# Fitting a minibinder to a helix-turn-helix motif

Let's begin with a tryptophan. Its broad ring lies among hydrophobic side chains on our target, a helix-turn-helix motif from Nitrosomonas, where a 93-residue minibinder meets it. Every structure and binding outcome here is a computed prediction, with no laboratory measurement behind it.

Here is the target: MEKITDSSGNIFTDLGFNPEQSAIYTLRAELMSNLRKTIRERKWTQEEAAKVLNIGQSRVSDLMRGKWEKFSLDMLITLAIRVGKRIGITVV

And here is the starting binder: PSEFRRALADLLERIERGEVDNKLFDFYELSKLAKTRSERGIAAHAFKLAMKFPPGSPQYKELLEEVREYAEADDPEGAAEALKKVIERLMRQ

Co-folded model of the target and the binder:
């Protein structure tokens, strides 16, 4: 019998992904979420965002539609830096 | 209605209309609006049901109807309990 239980606080873990995938998915999702928020806040058209990000306009459309599977972690970090974000890593 | 409850209903409606390209990312975004462990649990299980039952299926329609009631309820705690019972029943199918 399956019950609804309290969340662990991480939806990927709650969905049953292993710890390695959950960590990687979280990082990719946070970077993508931040990029999309930044593009919206700066009120860029997709053409303007494409110039800032140095990627094709179709790739900006993929980004804004949440197709994060088309962007590697390396690419998401690169894009974040191009919009002026600073990236730090803490290993605990 | 809270931002989480409205966002959950909206997401399930968008999925039904075929307007969602990546359900996992959209549910991640939804989960960030959840303020309680109970809300996060509802989000995770609603996602599992949306993956299990295709849009337009009787089970998906029932889930969407119950989430709409949850989103608009004057008594959100009671509505959450009713929604959880439906989710649990659908998970067993």
């Amino acid at each position: 019998m399956e019950k609804i239980t309290d969340s662990s606080g991480n939806i990927f873990t709650d969905l049953g992904f292993n710890p390695e995938q959950s960590a990687i998915y979280t990082l990719r999702a946070e970077l993508m979420s931040n990029l999309r928020k930044t593009i919206r806040e700066r009120k860029w058209t997709q053409e303007e965002a494409a110039k800032v990000l140095n990627i094709g306009q179709s790739r900006v459309s993929d980004l804004m539609r949440g197709k994060w599977e088309k962007f590697s972690l390396d690419m998401l970090i690169t894009l974040a830096i191009r919009v002026g974000k600073r990236i730090g890593i803490t290993v605990v | 209605p809270s931002e989480f409850r409205r966002a959950l209903a909206d997401l399930l409606e968008r999925i039904e209309r075929g307007e969602v390209d990546n359900k996992l990312f959209d549910f991640y975004e939804l989960s960030k609006l959840a303020k309680t462990r109970s809300e996060r649990g509802i989000a995770a299980h609603a996602f599992k049901l949306a993956m299990k039952f295709p849009p337009g299926s009787p089970q998906y329609k029932e889930l969407l109807e119950e989430v709409r009631e949850y989103a608009e309820a004057d008594d959100p705690e009671g509505a959450a309990e009713a929604l959880k019972k439906v989710i649990e029943r659908l998970m067993r199918q």

That tryptophan is the target's W68. I'll always identify target residues as such; all others belong to the binder. Each design is built from the best so far, the incumbent, and compared with it. Substitutions carry forward only when their design becomes the incumbent.

## 1. D21N and E29A

D21, in a loop, forms a salt bridge with target R65 and rests against target K67. E29, on helix 2, hydrogen-bonds to target S33. With both charges removed, the binder is less likely to bind, by the model. No reliable pose emerges, so the missing salt bridge is only a suspect.

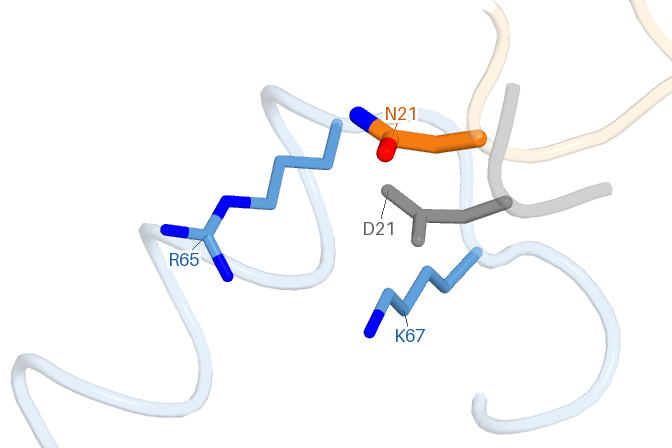
D21N beside target R65 and K67, with the old side chain gray, the new one orange and the target's residues blue. The close-ups each come from a single predicted structure, whose polar contacts are dashed; the text follows the consensus of the predictions, so the two can differ.

## 2. F25Y and R37D

F25, on helix 2, nestles among target A29, M32, S33, R36, G66 and W68, while R37, on helix 3, grazes target D6 and S7. The pair is predicted to be tolerated, and the incumbent stays. The tyrosine hydrogen-bonds to target R36 and the backbone of target S33, perhaps just repaying the cost of burying a hydroxyl. D37 only brushes target S7.

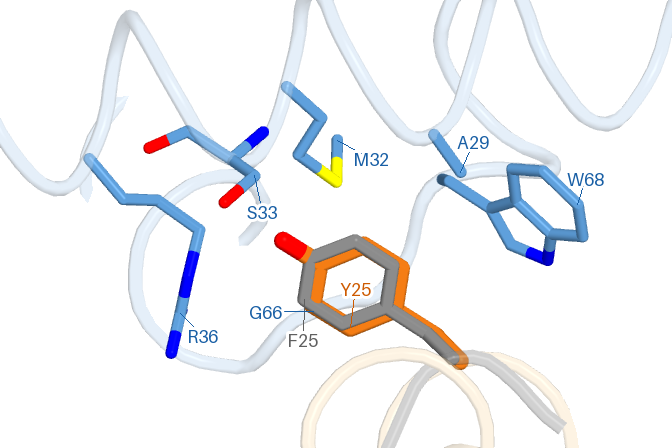
F25Y among target A29, M32, S33, R36, G66 and W68.

## 3. N22S, K32R and R40L

Loop residue N22 hydrogen-bonds to target E69. K32, on helix 2, pairs with target E30 and hydrogen-bonds to target S33, while R40, on helix 3, skims target S7 and G9. We get a predicted gain and a new incumbent.

S22 and R32 make only faint contact, but L40 settles against target S7 and G9, and R37 now engages target S7 and the backbone of target S8. A closer fit to this loop may be responsible, though no substitution is isolated.

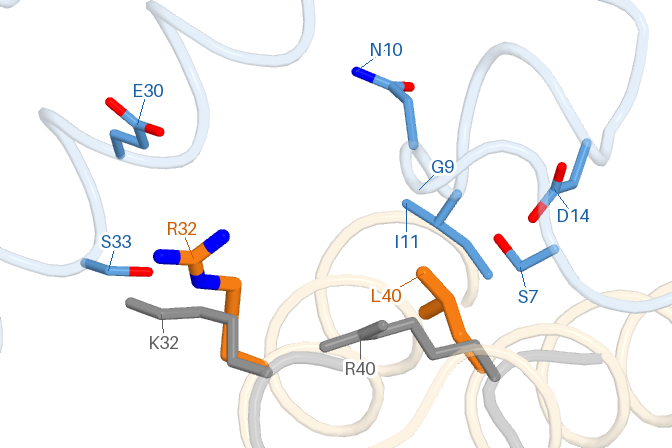
R40L and K32R with target S7, G9, E30 and S33.

## 4. Y28D, K84E and R92P

Y28, on helix 2, lies against target F12, A29 and E30. On helix 5, K84 touches target I4 and R92 touches target E2. The predicted loss is large, and the model cannot place the binder with confidence. An acid facing a partly hydrophobic, partly acidic patch could be to blame, as could a proline within a helix.

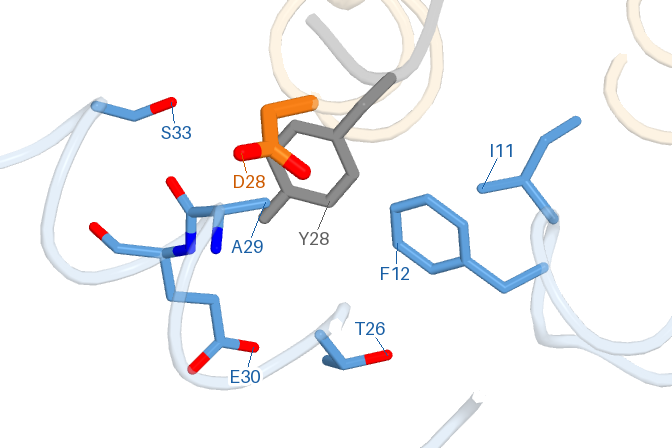
Y28D overlaid on the incumbent's pose, with target I11, F12, A29 and E30.

## 5. F25Y and L40F

F25 occupies its pocket beside target M32 and W68, and L40 covers target S7 and G9. Enlarging both is predicted to be damaging. The tyrosine bonds to the backbone of target S33, and F40 keeps leucine's partners. However, E29 loses a salt bridge to target R36, and R37 its bond to target S8, suggesting that the extra bulk displaces neighbours.

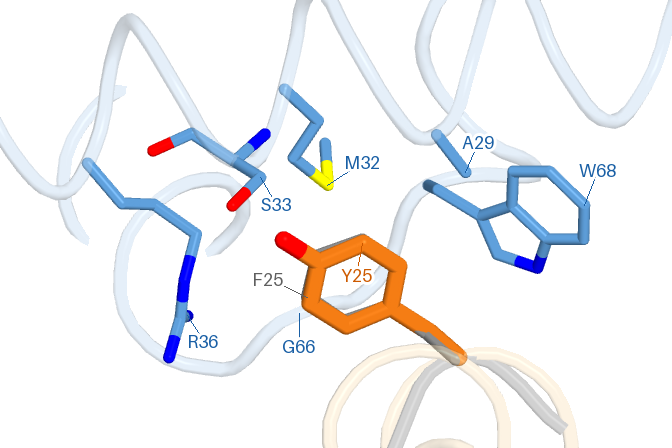
F25Y with target M32, S33, R36 and W68.

## 6. L40Y and F47W

Both positions are on helix 3, with L40 against target S7 and G9, and F47 against target L15. By the model, this design is much less likely to bind. W47 still meets target L15, but Y40 retains only target G9, and R37 loses its bonds to the backbone of target S7 and S8. A ring at position 40 may again be crowding that loop.

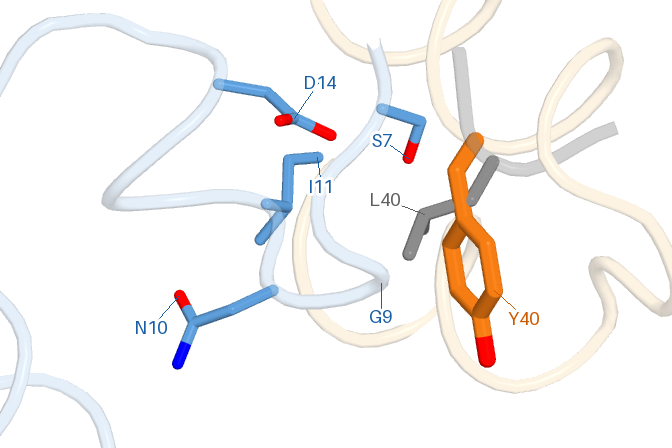
L40Y near target S7, G9, N10, I11 and D14.

## 7. S22Y and S38Y

S22 lightly brushes target G66, W68 and E69, and S38, on helix 3, just reaches target D6. Predicted binding hardly moves, so we keep the incumbent. Y22 leans on target K67 and E69, while Y38 stays peripheral. The added contact may be offset as D21 leaves target K67 and E88 loosens its hold on target K3 and I4.

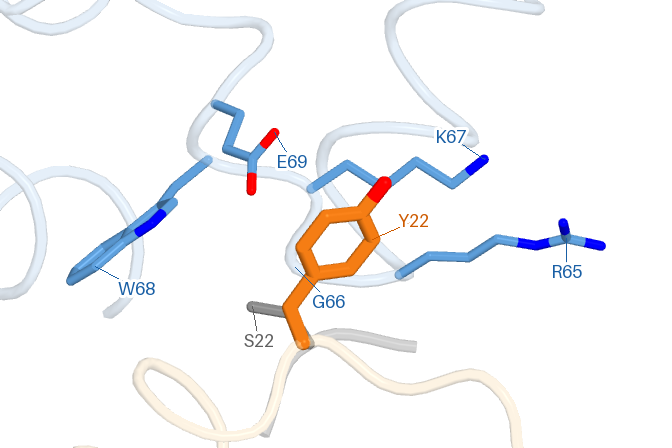
S22Y alongside target R65 through E69.

## 8. S38E and I42L

On helix 3, S38 sits at the fringe of target D6, and I42 has no lasting target contact. The pair is predicted to be advantageous and carries forward. L42 now rests on target I4, which E38 also grazes, although E88 gives up some contact nearby. Leucine branches farther from the backbone than isoleucine, which plausibly helps it reach this hydrophobic side chain, but E38 may contribute too.

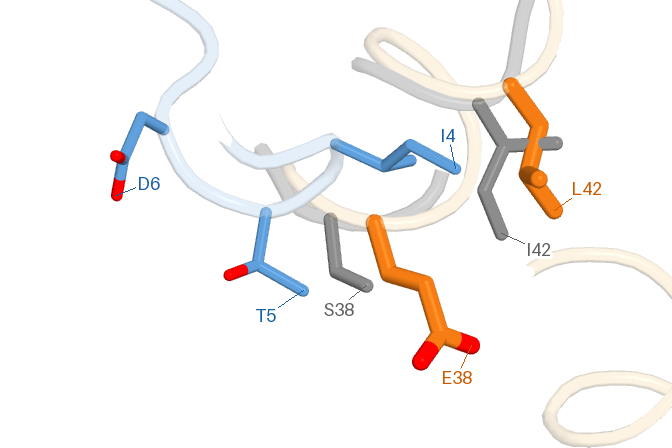
S38E and I42L beside target I4, T5 and D6.

## 9. E29L and F47Y

E29 hydrogen-bonds to target S33, and F47 contacts target L15. The model finds the substitutions neutral, leaving the incumbent in place. L29 merely skims target S33 and R36, while Y47 stays on target L15. The glutamate's hydrogen bond therefore looks dispensable here.

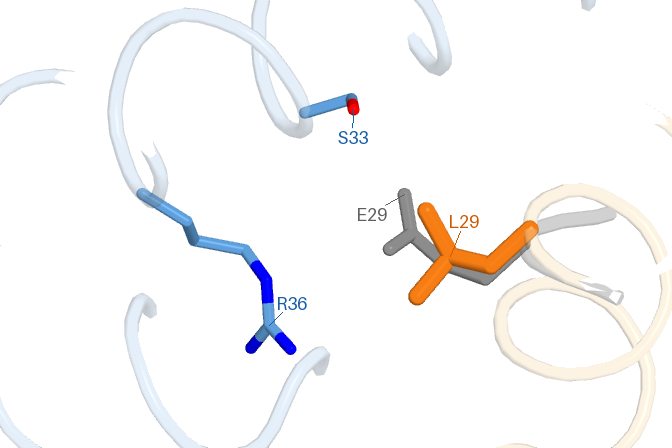
E29L facing target S33 and R36.

## 10. L40Q and F47M

We return to L40, on target S7 and G9, and F47, on target L15. These substitutions are predicted to be tolerated, without displacing the incumbent. Q40 sits more loosely, M47 maintains the contact with target L15, and A44 meets target D14. A flexible hydrophobic chain can apparently stand in for the ring at position 47.

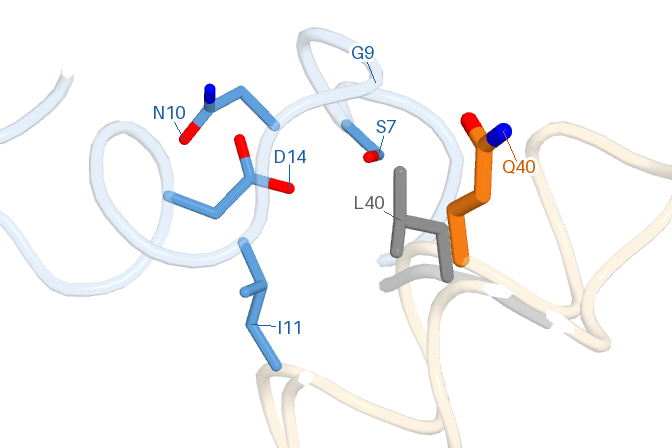
L40Q near target S7, G9 and D14.

## 11. E29V and K84M

E29 bonds to target S33, and K84 lies along target I4. The result is a predicted loss. V29 falls out of contact, although M84 reaches target I4 and T5, and R32 gains a salt bridge to target E30. Since leucine is tolerated at position 29, the contacts explain little; valine's weaker preference for helices is one possibility.

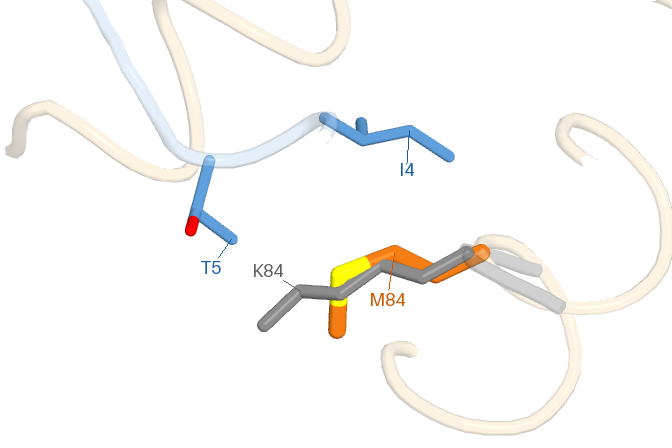
K84M beside target I4 and T5.

## 12. L24F, E38Q and I87M

L24, on helix 2, sits in an aromatic cluster of target F12, F17, Y25 and W68. E38 grazes target I4, and I87, on helix 5, presses against it. This combination is predicted to be severely damaging.

F24 keeps the same neighbours, but F25 loses target W68, and Q38, L42 and M87 all lack a hold on target I4. The larger ring may crowd the cluster while the packing around target I4 comes apart.

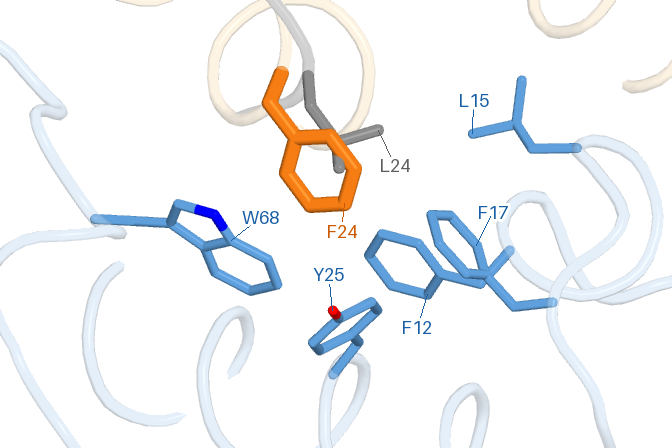
L24F among target F12, L15, F17, Y25 and W68.

## 13. Y28F and A44R

Y28 rests on target F12 and A29, while A44, on helix 3, only just meets target I11, D14 and L15. The model makes this design less likely to bind.

That is despite R44 forming a salt bridge with target D14 and bonding to the backbone of target S8 and G9, and F28 adding target I11 and E30. Meanwhile L24 leaves target F17 and L40 leaves target S7, so accommodating arginine may shift the wider interface.

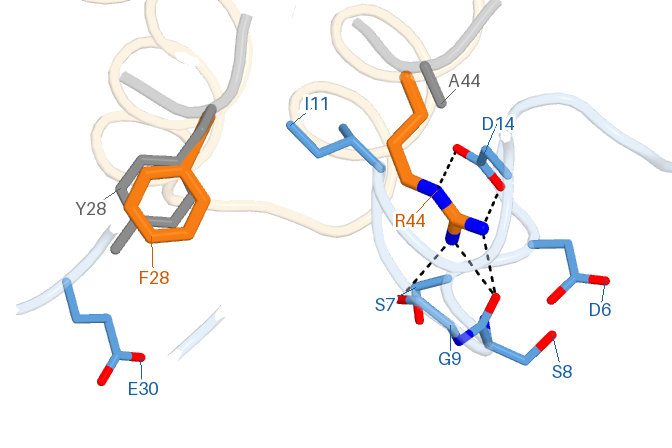
Y28F and A44R with target S8, G9, I11, D14 and E30.

## 14. D21E and S22D

Back in the loop, D21 pairs with target R65 and touches target K67, and S22 now hydrogen-bonds to target W68. Here we see a predicted loss. The new residues preserve those interactions, but D22 brings a negative charge close to target E69. Repulsion is a likely cost.

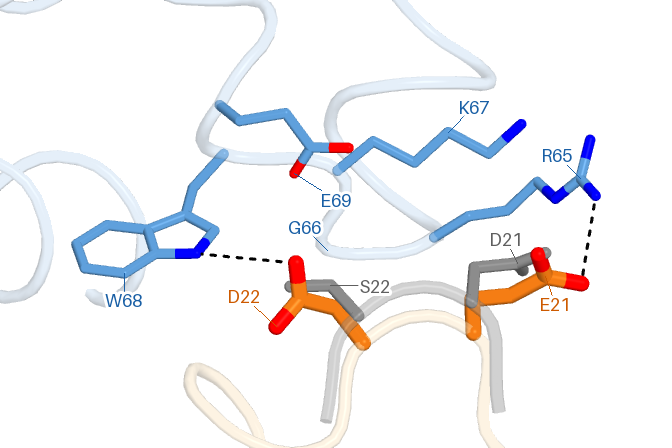
S22D and D21E beside target R65, K67, W68 and E69.

## 15. F25L and A44F

F25 spans the pocket from target A29 across to target W68, and A44 lies at the edge of target I11, D14 and L15. A large predicted loss follows. L25 no longer reaches target S33, G66 or W68. F44 contacts target D14 and L15, while F47 loses the latter. An underfilled pocket and crowding at position 44 could both contribute.

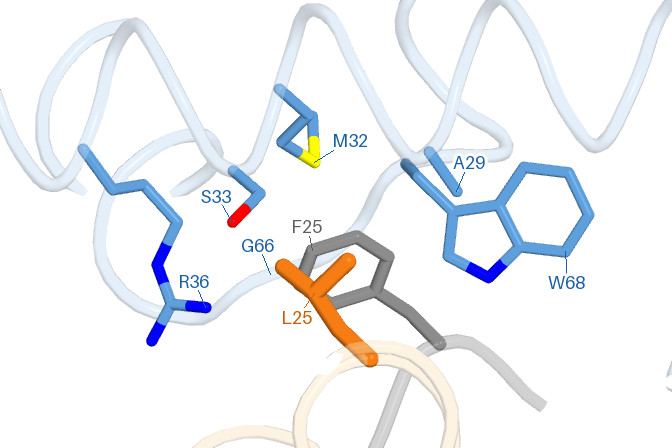
F25L among target A29, M32, S33, R36, G66 and W68.

## 16. A44L and K48F

A44 makes the same glancing contacts. A turn along helix 3, K48 touches target L15 and hydrogen-bonds to the backbone of target D14. The binder becomes far less likely to bind, by the model, with no trustworthy pose to inspect. Bulk at position 44 is again a suspect, and phenylalanine cannot supply lysine's hydrogen bond.

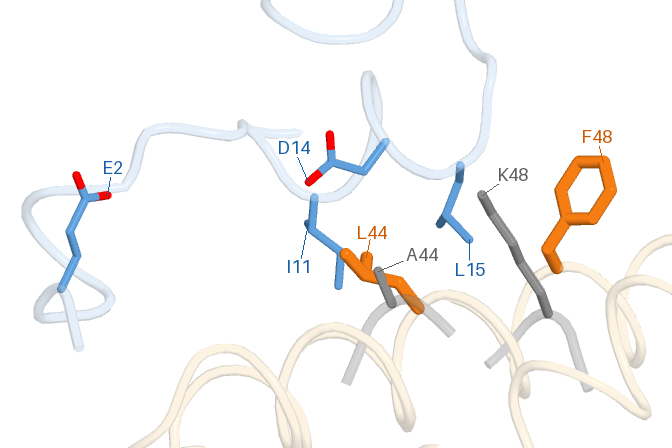
A44L and K48F with target E2, I11, D14 and L15.

## 17. Y28F and P58E

Y28 contacts target F12 and A29, while P58, on helix 4, has no stable partner on the target. This design is more likely to bind, by the model, and becomes the incumbent.

F28 adds target I11 and E30, S31 eases off target I11, and E58 stays out of contact. Removing the hydroxyl may seat the ring better, which would point to A44R as the trouble in design 13. An indirect benefit from P58E remains possible.

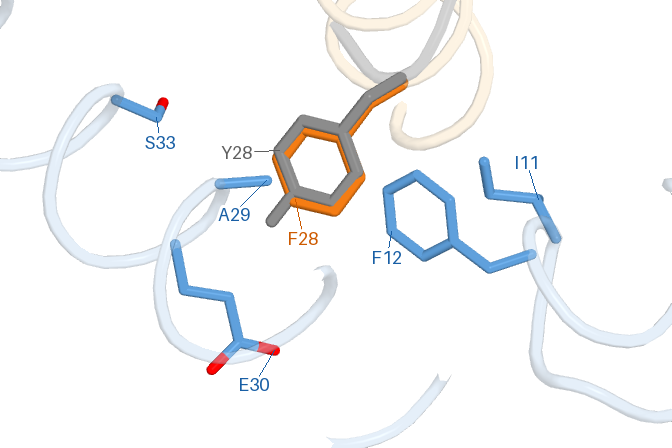
Y28F among target I11, F12, A29, E30 and S33.

## 18. F25Y, S31G and F47Y

F25 fills its pocket by target W68, S31 on helix 2 brushes target I11, and F47 rests on target L15. Together the substitutions are predicted to be strongly damaging.

Both tyrosines keep their main partners, but F27 loses target I11 and L15, and L24 loses target Y25. Each tyrosine appears in an earlier tolerated design, so glycine loosening helix 2 is a reasonable, unproven explanation.

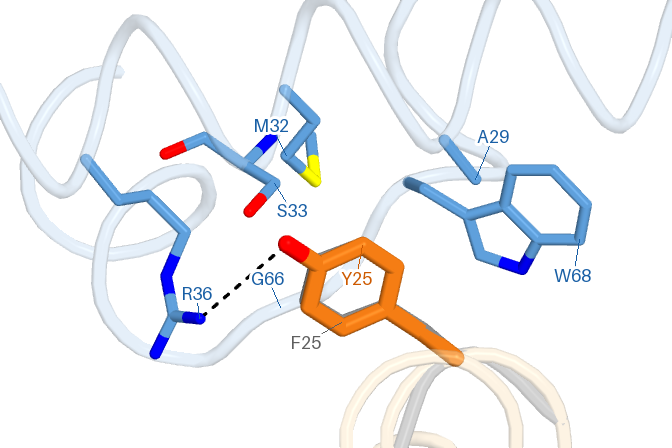
F25Y beside target A29, M32, S33 and W68.

## What this target asks of a binder

Our overall best is design 17, a large predicted gain over the start, carrying N22S, Y28F, K32R, S38E, R40L, I42L and P58E.

Its sequence is: PSEFRRALADLLERIERGEVDSKLFDFFELSRLAKTREELGLAAHAFKLAMKFPPGSEQYKELLEEVREYAEADDPEGAAEALKKVIERLMRQ

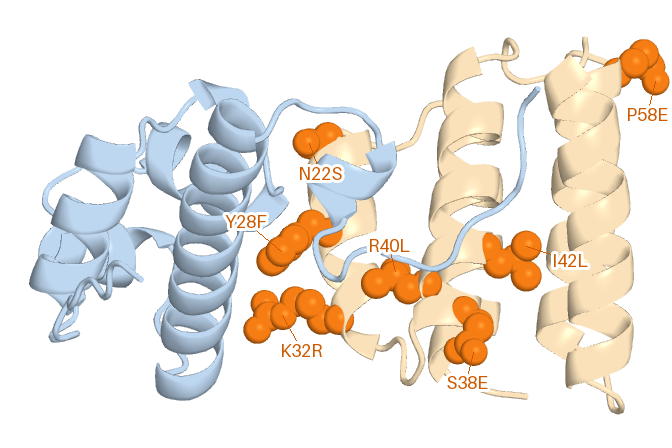
The final complex, with the target pale blue, the binder pale orange and side chains that differ from the start as orange spheres.

The predictions favor a hydrophobic face on helix 2: leucine at 24 in the target's aromatic cluster, phenylalanine at 25 reaching target W68, and phenylalanines at 27 and 28 around target I11. They also favor enclosing target I4 with L42 and I87, supported by H45, K84 and E88.

Position 47 accepts phenylalanine, methionine or, in some settings, tyrosine against target L15. Along the target's S7 loop, the favored arrangement has R37 bonding to the backbone and a nonaromatic residue such as leucine at 40. Near target R65 and E69, it has aspartate at 21 and an uncharged residue at 22.

Because the substitutions come in groups, the cautions are inferences. The predictions favor keeping position 44 small, and avoiding rings at 24 and 40, a smaller side chain at 25, acids at 22 and 28, and residues that weaken the contacting helices.